The target is a DUF4160 domain-containing protein from Burkholderiaceae: MPTLLRILGYRVQIFTNDHSPPHVHVEKTSGPSCVFELNCPRGPLRLRTVKGRMSDRTIARLAELIEPEIERLCREWRTIHG

The starting antibody Fv, numbered sequentially along each chain (H: for heavy, L: for light, no prefix for target residues), is: VH: QVQLQESGPGLVKPSETLSLTCTVSGFSVSGSWWHWVRQAPGKGLEWLGVITPDGDTDYNTPFTSRLTISVDTSKNQFSLKLSSVTAADTAVYYCARLKNLTLQHWGQGTLVTVSS VL: EIVLTQSPDFQSVTPKEKVTITCRASQSVGTSLHWYQQKPDQSPKLLIKHASTLQSGIPSRFSGSGSGTDFTLTINSLEAEDAATYYCQQLYNYPPTFGQGTKLEIK

Predicted structure:
Amino acid sequence: MPTLLRILGYRVQIFTNDHSPPHVHVEKTSGPSCVFELNCPRGPLRLRTVKGRMSDRTIARLAELIEPEIERLCREWRTIHG
Amino acid sequence: QVQLQESGPGLVKPSETLSLTCTVSGFSVSGSWWHWVRQAPGKGLEWLGVITPDGDTDYNTPFTSRLTISVDTSKNQFSLKLSSVTAADTAVYYCARLKNLTLQHWGQGTLVTVSS
Amino acid sequence: EIVLTQSPDFQSVTPKEKVTITCRASQSVGTSLHWYQQKPDQSPKLLIKHASTLQSGIPSRFSGSGSGTDFTLTINSLEAEDAATYYCQQLYNYPPTFGQGTKLEIK
């Protein structure tokens, strides 16, 4: 998967096997992960799932840093799913 | 109609860099994810890598140190460079467009031979 | 990396017969498995997408089935023009991978 953003050591990616609604995967190699729904075109982000140990503070910081990128991530979603 | 056309030198010397360009017609290079795939003579298909409109890439593991994929929006093109080539890199090289989660549109392919 | 194993590697077939080609994935790919036809000196052509959906412009004698790890491409009543090499391909995980190919020839 191409990495669309790198934030706090996490990779933000859109998977090519994913279904609607539009969302992004946030993960580390061999580490915890989460999924945010994008609520295109402008958000807000919604936490869908968490896998592994990821603190509420880390989740909140990830969401805060991804929020400005929502419109771009929504365009990428439409590009591959459209 | 979306059309893809590979171009570049058909003969490359060992240890040099293989350089190919895919020219996109009928569609903006900024509107899709773009893939490179190759096929050695008499062999199967091998995925090389992908680039997004924003220039984000992912490369197949054997190629991560030698492969560069780039996009040029002003020319509506994307490109491949593969450094330090050997005879094992002799193949037909295809560019392809990701659409509806599949590789739907392919170029005609261009044969590159690595030989002295 | 997900390995796709096709069977058979090669088949010589009489026109109008039914042909079945299988593809087995080393781990589940859901329905993110696609079938391509490649004729000599041509690029691959998408036949079946998402395991079972026929691509626009492909004759209805082609069909696909399966999910998870086991997939089948069927050609119902083979035509001479169907002589080609057929590849399955997964786009479930990166790197995307292809099966080794199945070459069909006409008897």

All structures and binding outcomes here are predictions from computer-modelled interfaces, not measurements.

Round 1 tries L:L91->F in CDR-L3, where the leucine makes a backbone hydrogen bond to target T16. Basically, the change pushes predicted binding upward. Phenylalanine keeps that bond and also rests against T16, probably because its broad ring reaches surface that leucine misses. Elsewhere, H:W33 gains contact with target L4, H:N100 meets G82, and L:Y92 adds a backbone hydrogen bond to T16. This variant becomes the parent, on which further changes are made.

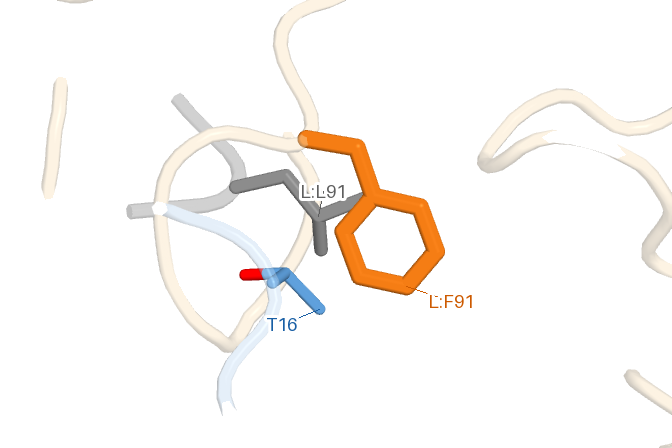
L:L91->F beside T16, with the old side chain gray, the new one orange and target residues blue. In every panel, a dashed line is a polar contact in that particular model; the text goes by what most predictions agree on, which may be fewer bonds.

Round 2 makes L:Y94->V in the same loop, replacing a tyrosine that lies against M1, P2 and T16. Placed in the parent, valine shifts predicted binding very unfavorably. No reliable pose emerges, so new contacts cannot be read. A short, branched side chain plausibly cannot span the target's N-terminus and T16.

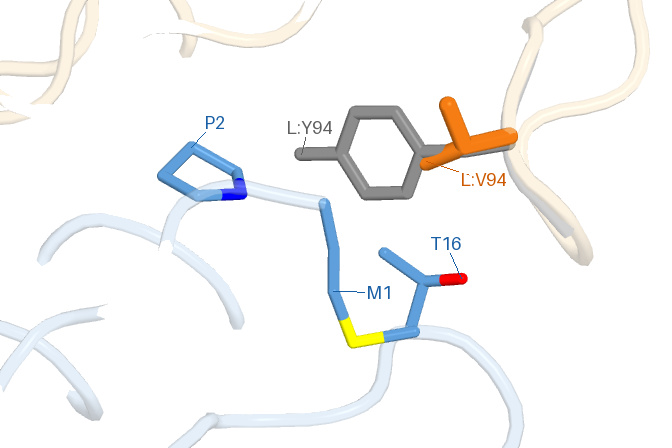
L:Y94->V laid onto the parent's pose, with target M1, P2 and T16.

Round 3 tests L:F91->I, removing the ring that covers T16. On this binder, isoleucine is predicted to hold the target more loosely. The backbone bond survives, but the packing on T16 and the other gains of round 1 disappear, while L:Y92 picks up a backbone bond to N17. Being hydrophobic seems insufficient here without the ring's shape, and L:F91 stays.

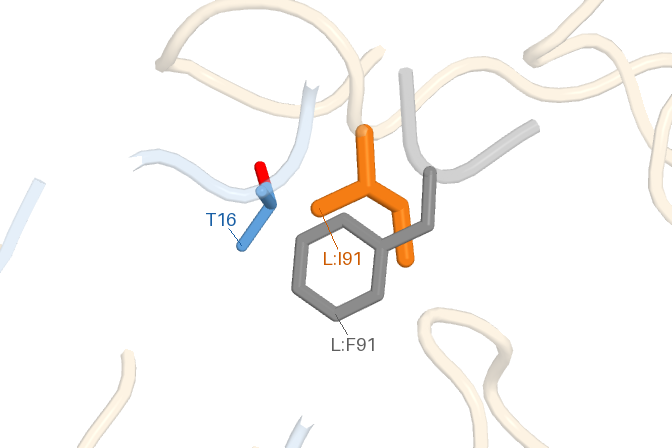
L:F91->I beside target T16.

Round 4 puts L:Y94->M at the tyrosine bridging M1, P2 and T16. The change drives predicted binding sharply downward, and the complex cannot be modelled with confidence. Methionine is longer and more flexible than valine, so together the two results suggest a need for tyrosine's flat ring, its hydroxyl, or both.

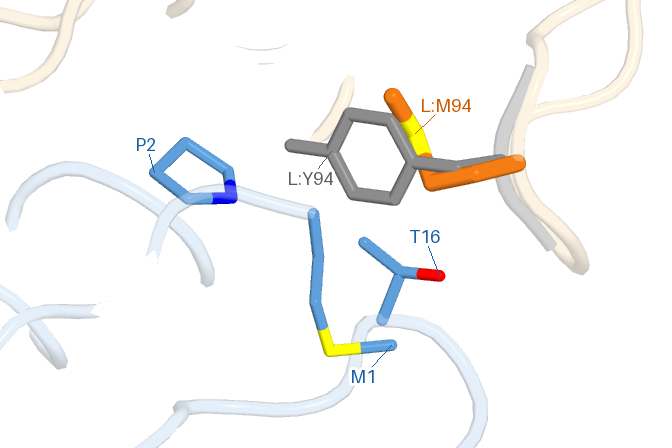
L:Y94->M laid onto the parent's pose, with target M1, P2 and T16.

Round 5 moves to CDR-H1 with H:W33->F. The tryptophan touches target P2, L4 and I80 and hydrogen-bonds to E76. In the parent, phenylalanine shifts computed binding strongly for the worse, leaving no dependable pose. It remains aromatic, but it is smaller and lacks the indole NH that can donate a hydrogen bond. Either loss could matter.

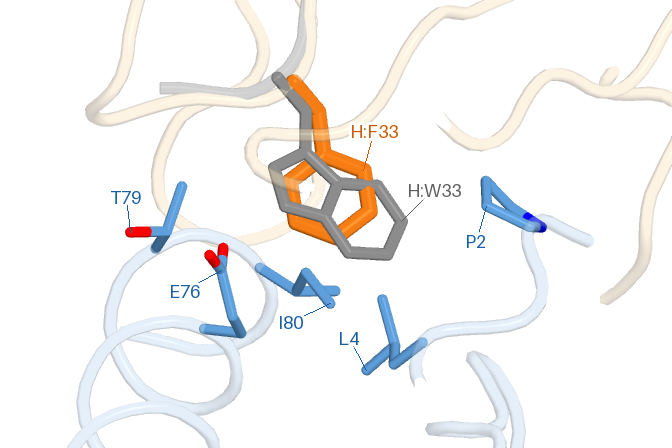
H:W33->F laid onto the parent's pose, with target P2, L4, E76, T79 and I80.

Round 6 tries H:V50->M in CDR-H2, where valine sits against P2. As for this variant, it is expected to bind far more loosely. Its placement on the target is uncertain, but a longer side chain may crowd a proline already surrounded by H:W33, H:T52, H:D58 and L:Y94.

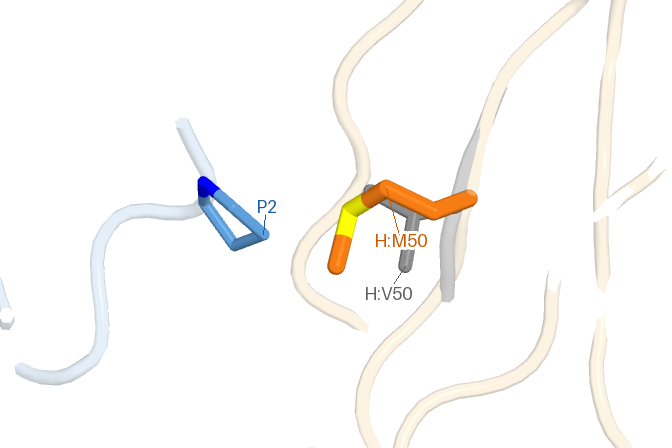
H:V50->M laid onto the parent's pose, with target P2.

Round 7 makes H:L101->Y in CDR-H3. The leucine nestles among T16, I80 and H81, and its backbone hydrogen-bonds to that of I80. Basically, tyrosine sends predicted binding steeply downward. There is no trustworthy structure to inspect, though a bulky ring with a polar tip may not fit without disturbing the backbone pairing.

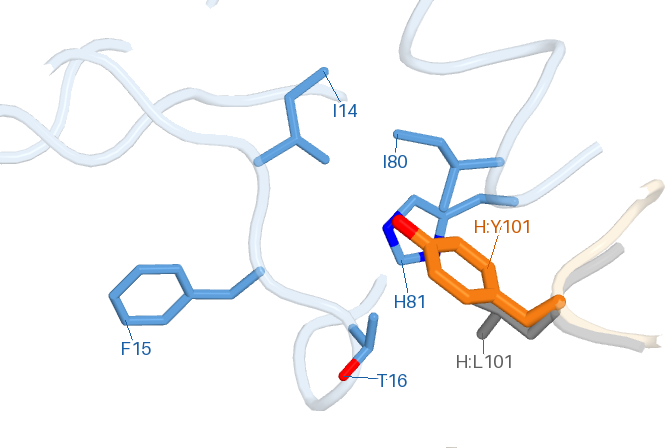
H:L101->Y laid onto the parent's pose, with target I14, F15, T16, I80 and H81.

Round 8 tests H:G31->T at a CDR-H1 glycine that only grazes T79. Threonine, when placed in the parent, shifts modelled binding very unfavorably, and the pose is unresolved. So faint a contact does not explain this. Glycine allows backbone angles that threonine resists, so the loop's shape may be at stake.

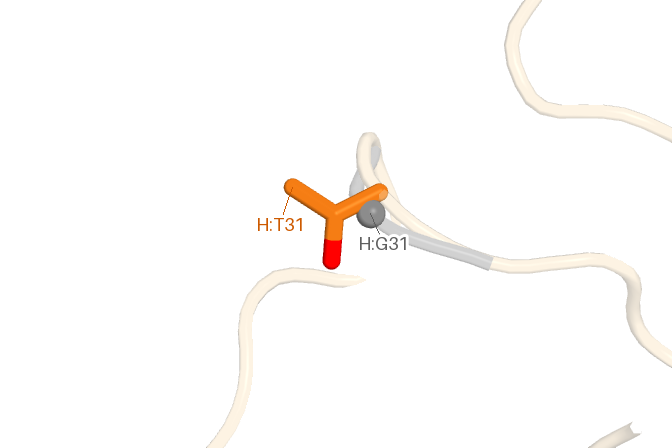
H:G31->T laid onto the parent's pose, with no target residue near enough to draw.

Round 9 introduces L:F91->R, exchanging the ring on T16 for a positive charge. With arginine, the binder is predicted to grip more loosely. It adopts a different pose, in which L:R91 forms a salt bridge with the target's D56. That pairing apparently does not make up for leaving the parent's arrangement.

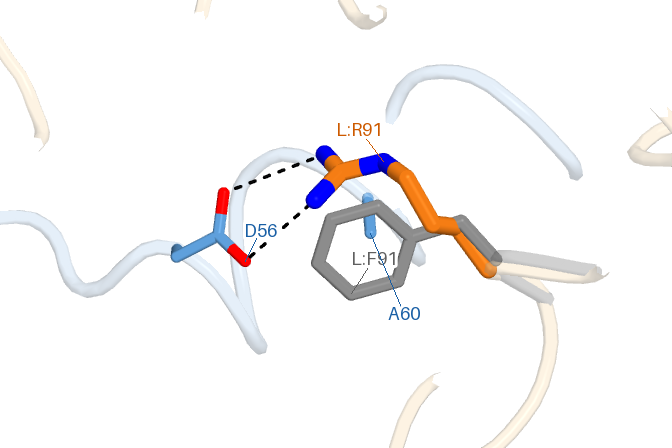
L:F91->R with the parent laid onto the new pose, showing target D56 and A60.

Round 10 tries L:Y92->T. This CDR-L3 tyrosine leans on N17 and makes backbone hydrogen bonds with T16 and N17. The change pushes predicted binding far down and yields no convincing pose. Threonine could in principle make the same backbone bonds, which suggests that the tyrosine side chain helps hold them in register.

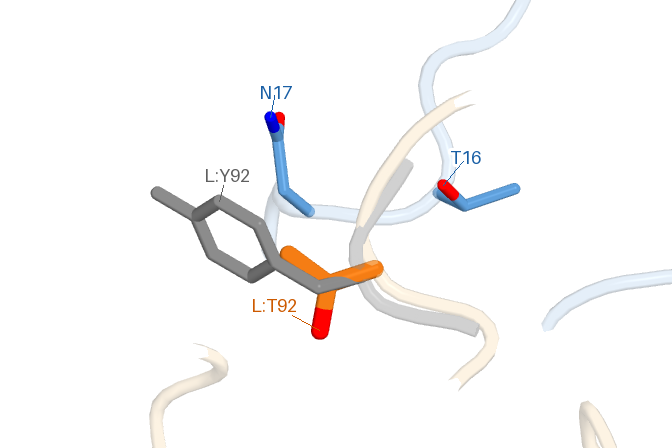
L:Y92->T laid onto the parent's pose, with target T16 and N17.

Round 11 makes H:Q104->E at a CDR-H3 position with no consistent target contact. Added to the parent, it shifts computed binding unfavorably. Glutamate makes no lasting contact either, but the pose moves, separating H:N100 from G82 and breaking a hydrogen bond between L:N93 and N17. The new charge may act indirectly, through the loop's position.

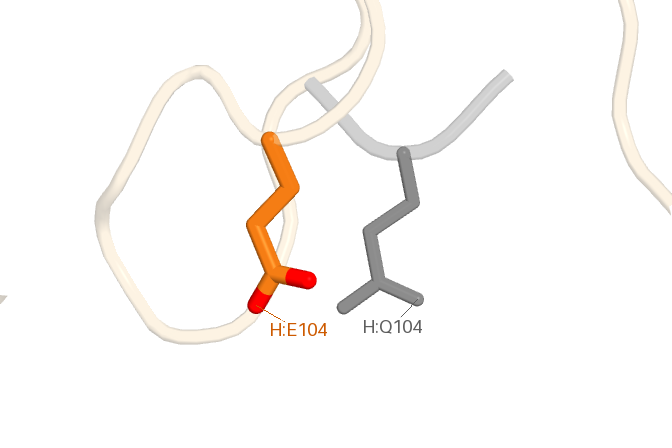
H:Q104->E, with no target residue near enough to draw.

Round 12 tests H:P53->L in a parent that still carries only L:L91->F. This CDR-H2 proline just brushes E76. With leucine, the binder is predicted to hold the target more tightly. The new side chain lies along helical residues R75, E76 and T79, probably exploiting the nonpolar carbons that even polar residues offer. H:W33 now packs against E76, and H:D54 gains packing on R72 and a backbone bond to E76, although H:N100 loses G82. The change is carried forward.

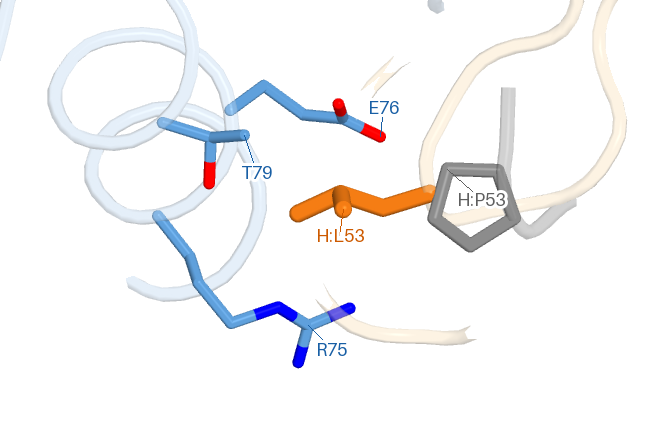
H:P53->L beside target R75, E76 and T79.

Round 13 tries H:D58->E in CDR-H2, where aspartate touches M1 and P2 and hydrogen-bonds to the M1 backbone. Basically, the longer acid pushes predicted binding downward. It still touches both residues, but the hydrogen bond is gone and H:V50 loses P2. Since the charge is unchanged, the extra methylene probably puts the carboxylate out of position.

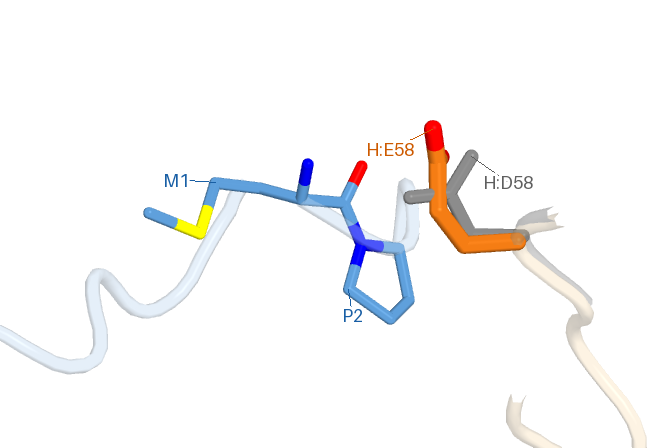
H:D58->E beside target M1 and P2.

Round 14 repeats L:F91->R, again replacing the ring against T16, now with H:L53 present. In this parent, it shifts predicted binding very unfavorably. Arginine keeps the backbone bond to T16 but not the packing, while L:Y92 loses its bond to T16 and H:W33 its packing on E76. Like leucine and isoleucine, arginine seems unable to supply the flat face that suits this spot.

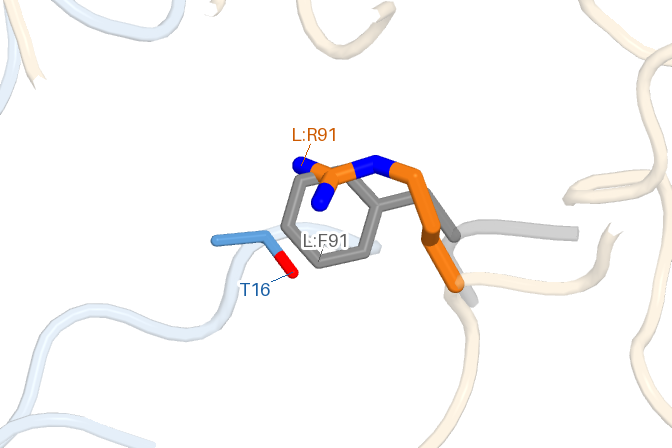
L:F91->R beside target T16.

Round 15 makes H:L98->W at a CDR-H3 leucine resting on I80. As for tryptophan here, the modelled binding is much looser. It reaches T16 as well as I80, so the contacts alone do not explain the drop. Its bulk may strain the fit near H:L101, which touches the same residues.

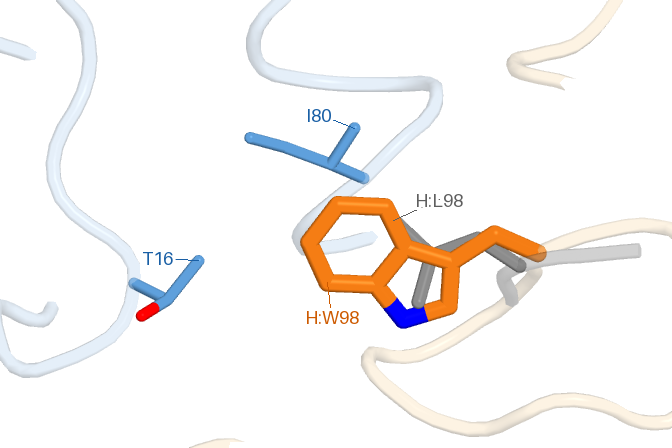
H:L98->W beside target T16 and I80.

Round 16 tests H:D58->I, removing the carboxylate that bonds to the M1 backbone beside P2. The change pulls predicted binding sharply down, with no credible pose. Isoleucine's side chain cannot hydrogen-bond, so this result and round 13 both point to a need for a precisely placed polar group.

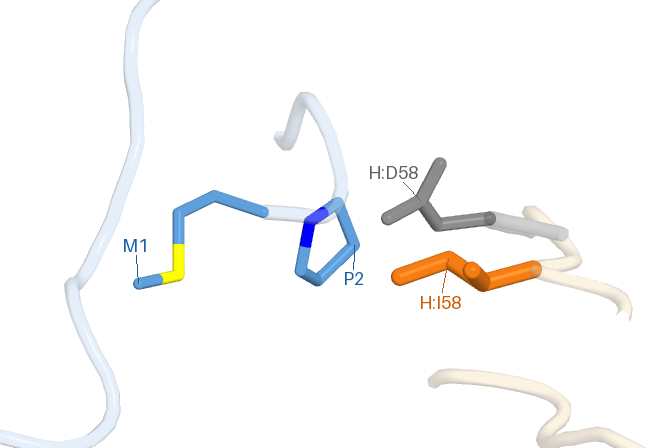
H:D58->I laid onto the parent's pose, with target M1 and P2.

Round 17 tries H:L98->I, swapping the leucine on I80 for its isomer. Placed in the parent, it shifts predicted binding favorably. Isoleucine still touches I80, while H:W33 gains contact with T79 and H:N100 hydrogen-bonds to the H81 backbone. Branching closer to the backbone may settle the loop without tryptophan's added bulk. The change is kept.

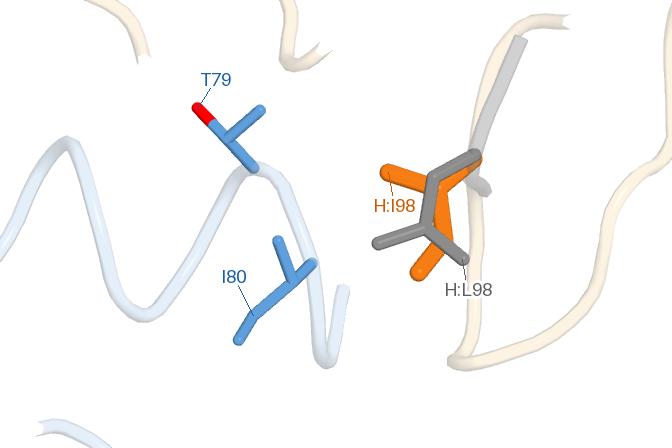
H:L98->I beside target T79 and I80.

The best design combines L:L91->F + H:P53->L + H:L98->I, has a confidently modelled interface, and is predicted to bind far better than the start: VH: QVQLQESGPGLVKPSETLSLTCTVSGFSVSGSWWHWVRQAPGKGLEWLGVITLDGDTDYNTPFTSRLTISVDTSKNQFSLKLSSVTAADTAVYYCARIKNLTLQHWGQGTLVTVSS VL: EIVLTQSPDFQSVTPKEKVTITCRASQSVGTSLHWYQQKPDQSPKLLIKHASTLQSGIPSRFSGSGSGTDFTLTINSLEAEDAATYYCQQFYNYPPTFGQGTKLEIK

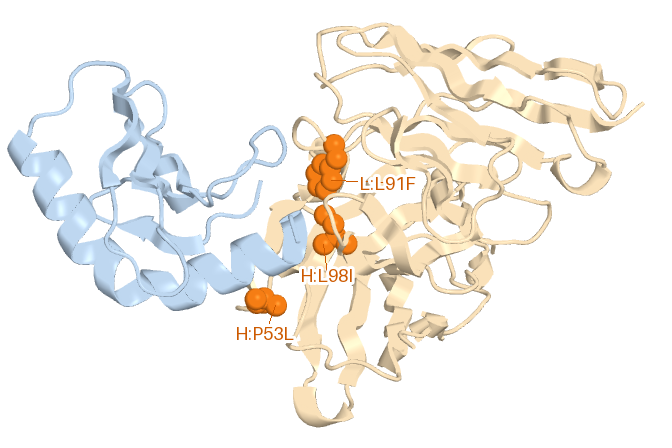
The whole final complex, with the target pale blue, the binder pale orange and the side chains that differ from the start as orange spheres.

The predictions favor a binder that holds the target's N-terminus, its T16 and N17 loop, and its C-terminal helix together. At the N-terminus, they favor compact H:V50 against P2, short H:D58 bonded to the M1 backbone, and L:Y94 reaching across to T16. At the loop, they prefer the aromatic rings of L:F91 and L:Y92, which add packing to backbone hydrogen bonds. Along the helix, they favor medium-sized aliphatic side chains, with H:L53 on R75, E76 and T79, and H:I98 and H:L101 around I80. H:W33 links the helix to the N-terminus with a large ring that also hydrogen-bonds to E76.

For predicted binding, the changes to avoid are shrinking or removing those aromatic rings, adding bulk at H:50, H:98 or H:101, and lengthening the acid at H:58 or making it nonpolar. New charges at L:91 or H:104 are also disfavored, and H:G31 appears best left as glycine despite its minimal contact with the target.